How does a small protein hold on to a surface that is part bare backbone and part grease? This site on a DUF4262 domain-containing protein from Actinomycetes offers a strand with hydrogen-bonding groups to satisfy, beside aromatic and aliphatic side chains mixed with a few charges. A binder has to displace water from the oily parts without stranding the polar ones. Every structure and binding effect described here is a computational prediction, not a measurement.

The target sequence: MCFECENRDRSGFLDRLRGGVAARGWLVQGVERTGPYPSWAYTIGLSGYGLPELVVTGLPILAAGTLLNAMAAHVLHDSPPGPGDRIPLDDGRLLEVVELAEPSAHLVFAAALYGPEIRALQVVHADAKGRFPWSPDYRDGRAGQPVLGPRHAH

The starting design, a 67-residue minibinder: EFNFFTFSGFKEQIKILLEYLKGEVSDEIYEEIKKEIEELLKDEDIDPFDLSEKVHKIIKEKLKKEQ

Each round makes one edit to the parent sequence, meaning the best binder so far, and only an improvement is carried forward.

The first round tries F4H, and predicted binding holds steady. In the binder's strand, F4 rests against the target's V28, I61 and G65. Histidine trades that packing for contact with target L27 and a backbone hydrogen bond to V28. The exchange appears roughly even, and F4 stays.

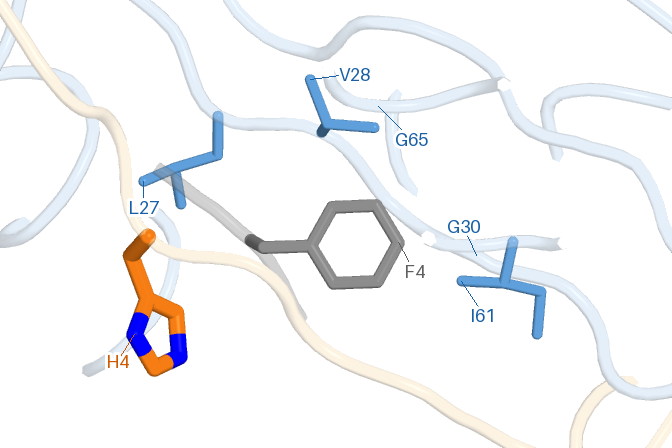
F4H near target L27, V28, I61 and G65, with the old side chain in gray, the new one in orange and target residues in blue. Here and below, any dashes link polar atoms that lie close in one sampled model; only those that persist from model to model count as bonds in the text.

For this binder, H56N is modelled as binding-neutral. H56, in the binder's third helix, hydrogen-bonds to target E102 and lies against S104 and A105. Asparagine keeps only A105, while elsewhere binder Y20 picks up target F13. Either that compensates or the bond to E102 is worth little.

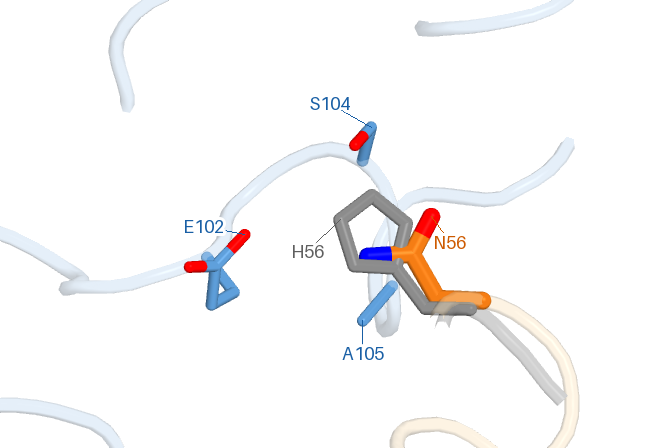
H56N beside target E102, S104 and A105.

With F5W in place, the binder is predicted to bind as before. The larger ring at this strand position leaves target F13 and L17 for M1, F3 and L27, but the backbone hydrogen bond to target V28 survives. The strand pairing may matter more than which greasy neighbors the ring finds.

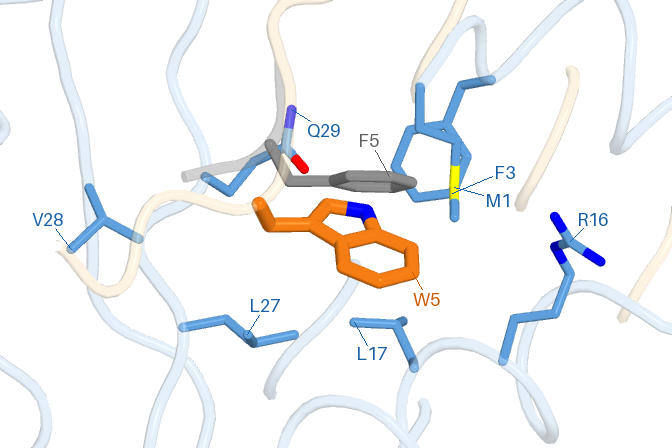
F5W among target M1, F3, L17, L27 and V28.

Next comes D47V, and computed binding drops. D47 sits in the loop just before the binder's third helix, touching target Y37. The valine variant has no reliable bound structure, so there are no new contacts to compare. Aspartate often caps the start of a helix, a job valine cannot do, which is one possible cause.

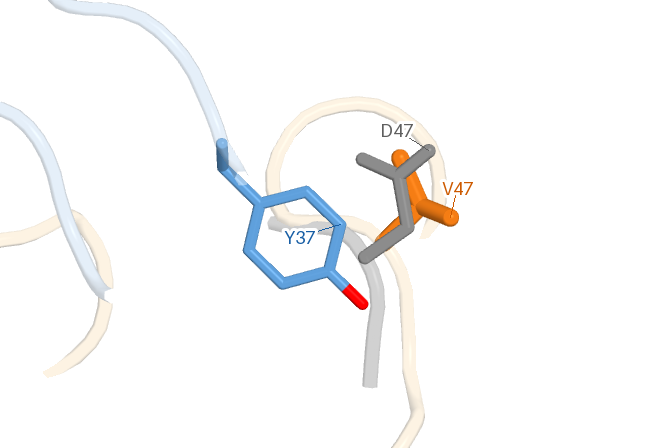
D47V next to target Y37.

T6V helps predicted binding. In the binder's strand, threonine only grazes target Q29 and G30, whereas valine packs against E32. Valine has nearly the same shape, with a methyl replacing the hydroxyl, so it probably suits the strand while being easier to bury. The gain comes even though binder Q13 and H56 lose their hydrogen bonds to target Y42 and E102. T6V joins the parent sequence.

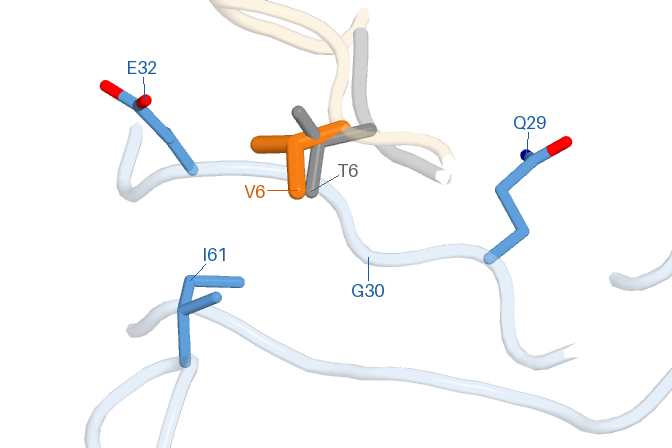
T6V alongside target Q29, G30, E32 and I61.

Once F7Y is introduced, the binder is expected to hold the target more loosely. F7, also in the strand, nestles against target F13, Q29 and F109, and its backbone pairs with G30 and E32. Tyrosine keeps all of this except F13. Its hydroxyl may be unwelcome in this largely nonpolar spot, nudging the ring out of position.

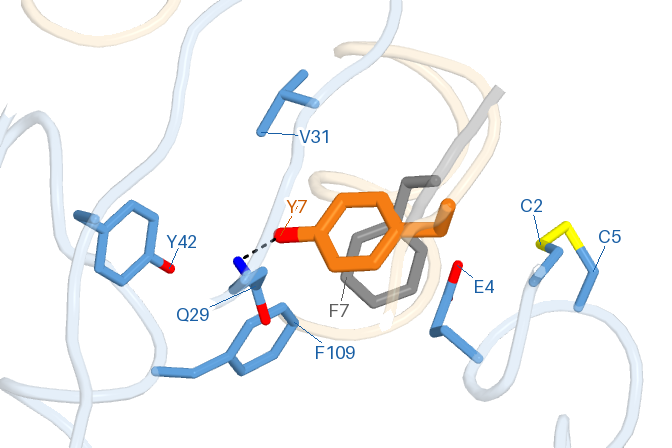
F7Y with target Q29, V31, Y42 and F109.

The next round tries G9K, and modelled binding falls. This loop glycine barely reaches target V31, E32 and T34. Lysine forms a salt bridge with E32, but the binder shifts, and the backbone bond to target V28 passes from binder N3 to F4. Glycine's flexibility may be what lets the strand sit comfortably, and a new ion pair does not seem to repay its loss.

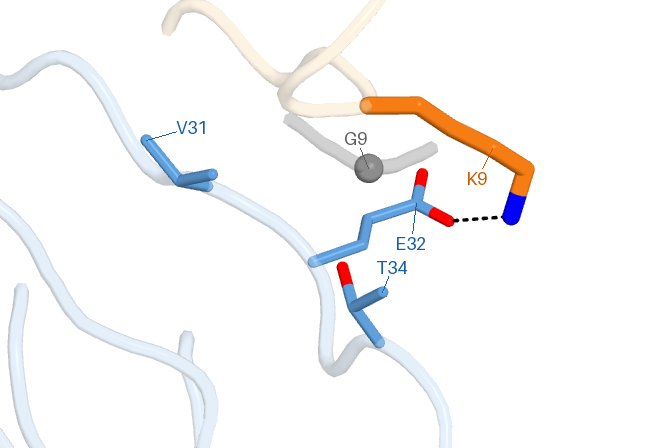
G9K near target V31, E32 and T34.

F49L badly hinders predicted binding. From the third helix, F49 reaches into a pocket lined by target W40, T57, H106, P146 and L148. With leucine, no dependable bound arrangement emerges. Leucine is hydrophobic too, so the pocket seems to need the size or flat face of the ring.

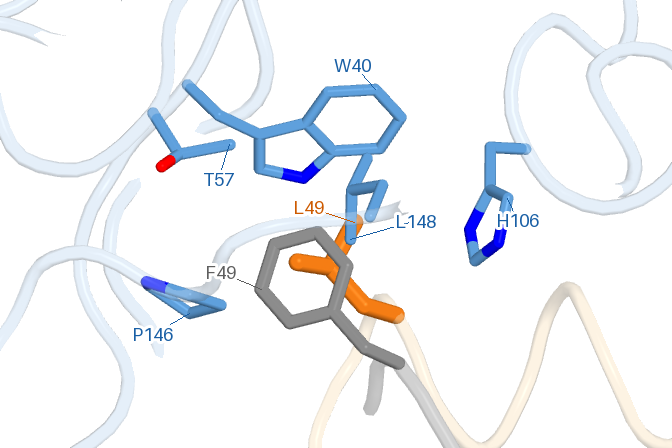
F49L among target W40, T57, H106, P146 and L148.

With D47M, the binder is predicted to bind far more loosely. Aspartate's contact with target Y37 gives way to a complex too uncertain to interpret. Methionine is flexible and unbranched, so valine's branching is unlikely to be the whole problem here. Both edits remove a short, charged side chain.

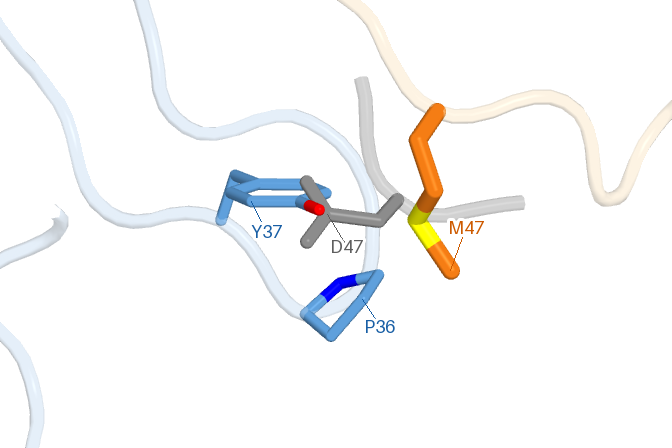
D47M beside target P36 and Y37.

Then comes E53I, and computed binding rises. E53, on the third helix, touches and hydrogen-bonds to target H106. Isoleucine gives up the bond but packs against both H106 and E102. Removing a negative charge near the target's acidic E102 plausibly helps, as may the added nonpolar contact. The parent sequence now carries T6V and E53I.

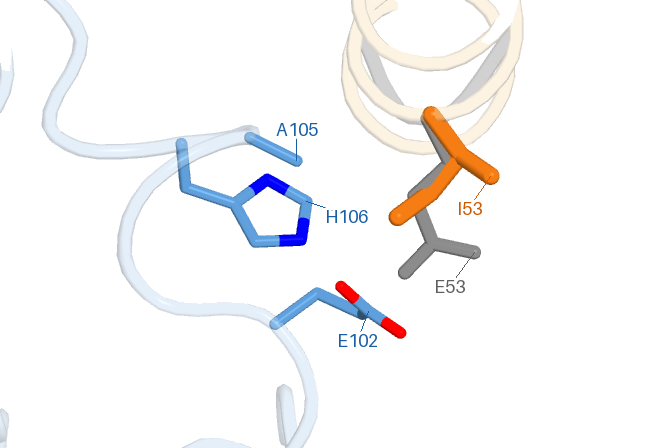
E53I with target E102, A105 and H106.

For this binder, F49V is a large setback to predicted binding. The parent's ring lies against target W40, H106, P146 and L148, while the valine variant cannot be placed with confidence. As with leucine, a smaller aliphatic group probably leaves the pocket underfilled.

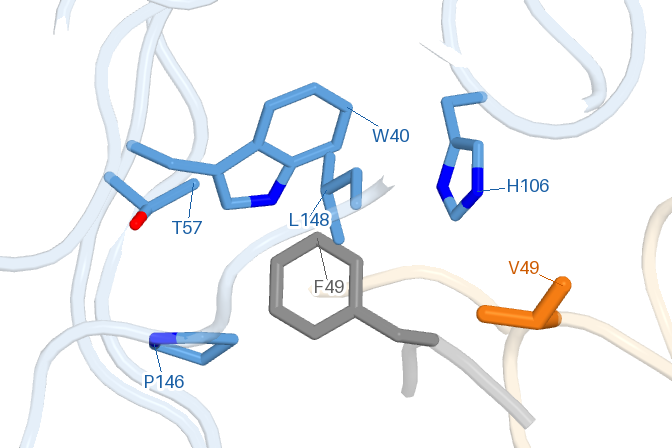
F49V among target W40, T57, H106, P146 and L148.

Once Q13M is made, the modelled binder holds on about as before. In the parent sequence, this first-helix glutamine touches target V108, and methionine adds W40 and F109. The contacts do not explain why the extra packing brings no benefit. Q13 stays.

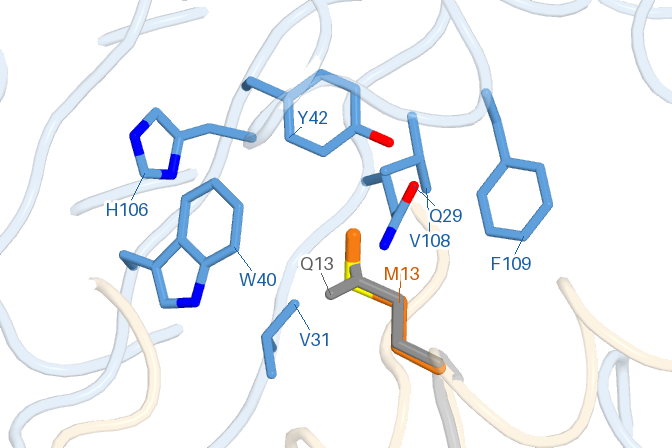
Q13M near target W40, V108 and F109.

D47W is tried next, and predicted binding drops sharply. Tryptophan keeps the contact with target Y37 and adds P146, while binder I16 loses target F13. Those changes hardly account for so large a fall. With valine, methionine and tryptophan all faring worse, aspartate's value may lie in its charge or in shaping the binder's own loop and helix.

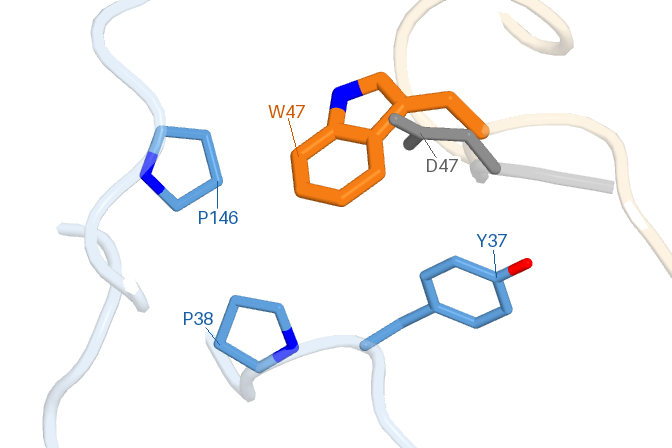
D47W beside target Y37, P38 and P146.

S52N helps computed binding. Serine, on the third helix, scarcely meets target A105 and H106. The longer asparagine rests against H106 and hydrogen-bonds to it, perhaps restoring the polar partner that this histidine lost with E53I. S52N is added to the parent sequence.

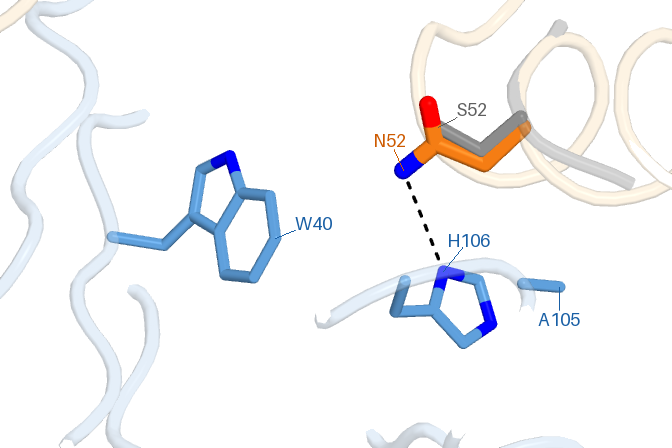
S52N with target W40, A105 and H106.

With F4W in place, the binder is expected to bind as before. Tryptophan retains target V28, I61 and G65 and extends to L62. Since histidine is also tolerated, this strand position seems to accept rings of quite different size and polarity. F4 remains.

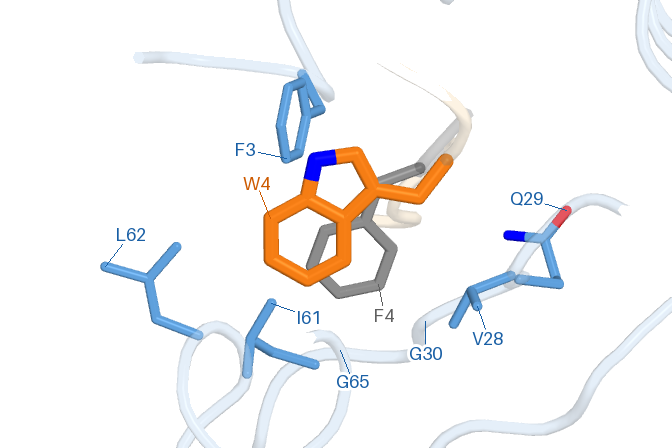
F4W near target V28, I61, L62 and G65.

The next round tries S8Y, and modelled binding drops. In the loop after the binder's strand, serine only brushes target E32 and R33, and tyrosine only brushes E32. The bulky ring finds nothing to settle against, but the contacts give no clear reason for the decline.

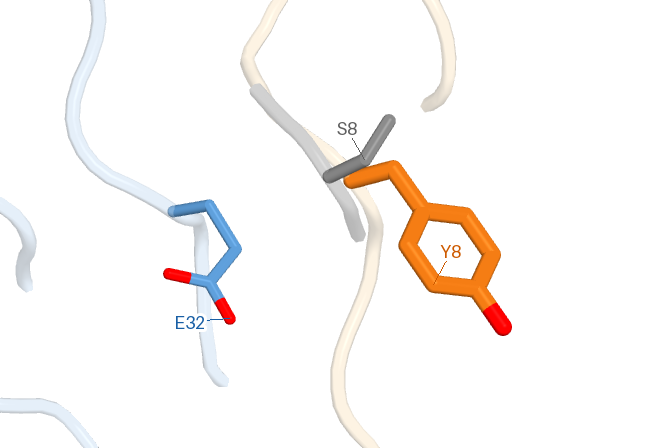
S8Y next to target E32.

S8A is predicted to be binding-neutral. Alanine stays at the fringe of target E32 and R33, as serine does, which suggests that the hydroxyl is dispensable. Binder F5 gains packing against target V28, Q29 and I44, with no net benefit.

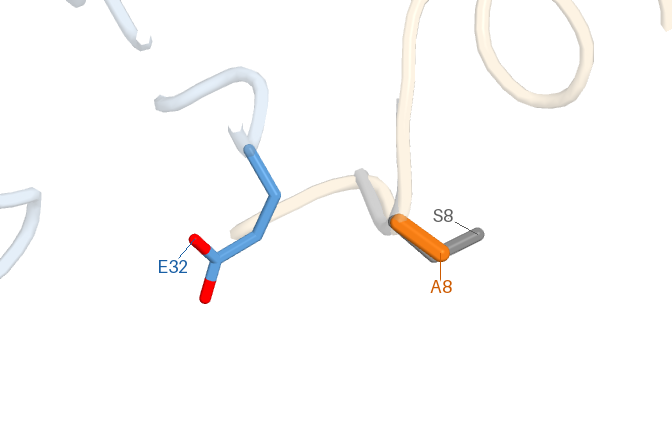
S8A next to target E32.

Once S8K is introduced, the binder is predicted to bind more tightly. Lysine also makes only glancing contact with target E32 and R33. Binder F5 gains the same packing as it does with alanine, so that alone cannot explain the improvement. Longer-range attraction to the acidic E32 is plausible, although no salt bridge appears. S8K enters the parent sequence.

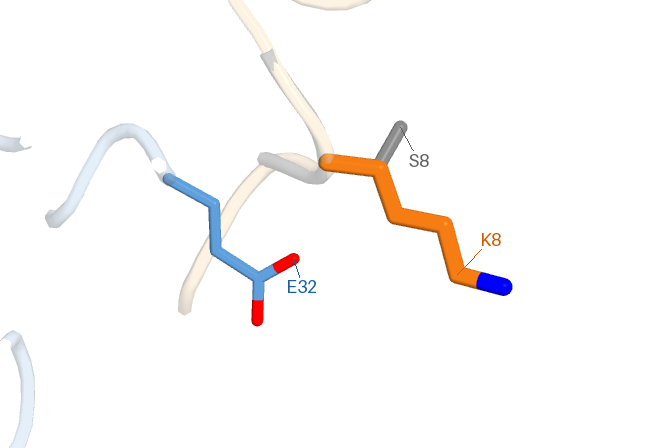
S8K next to target E32.

Q13Y is tried, and computed binding holds steady. Glutamine here touches target V108 and hydrogen-bonds to Q29. Tyrosine packs among target V31, W40, Y42, V108 and F109, with hydrogen bonds to Y42 and the backbone of H106 and V108. Meanwhile, binder F5 loses target F13, V28 and I44, so gains at the helix may be offset at the strand. The edit is not kept.

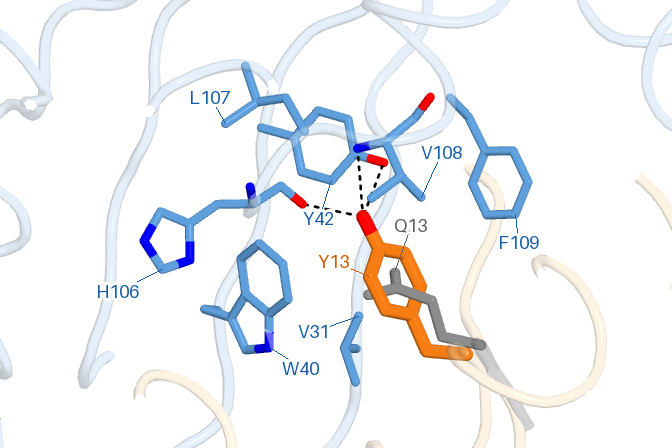
Q13Y among target V31, W40, Y42, H106, V108 and F109.

The best design combines T6V, S8K, S52N and E53I. It is predicted to bind far better than the starting design, and its interface is modelled with confidence.

The final sequence: EFNFFVFKGFKEQIKILLEYLKGEVSDEIYEEIKKEIEELLKDEDIDPFDLNIKVHKIIKEKLKKEQ

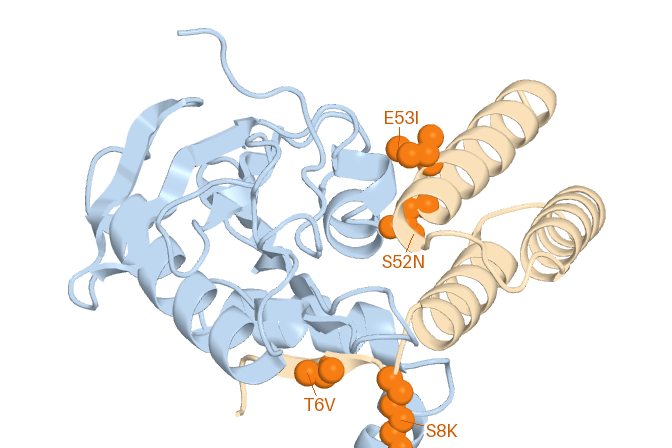
The final complex, with the target in pale blue, the binder in pale orange and the side chains that differ from the start as orange spheres.

So what does this target want? The predictions favor a binder strand whose backbone pairs with target V28, G30 and E32, carrying mostly nonpolar side chains. Along it, position 4 accepts varied rings and position 5 takes phenylalanine or tryptophan, while position 6 prefers valine to threonine and position 7 prefers phenylalanine to tyrosine. In the following loop, they favor lysine at 8 and glycine at 9. The binder's first helix lays I16, L17 and Y20 over target F13, L14, V108, F109 and A112, and enlarging binder position 13 brings no predicted gain.

On the third helix, the predictions favor phenylalanine at 49 for the pocket around target W40, with aspartate just ahead at 47. Target H106 is best served by a hydrogen-bonding asparagine at binder position 52 and a nonpolar isoleucine at 53. Above all, they argue against smaller aliphatic residues at 49 and hydrophobic replacements at 47, and also against tyrosine at 7 or 8 and lysine at 9.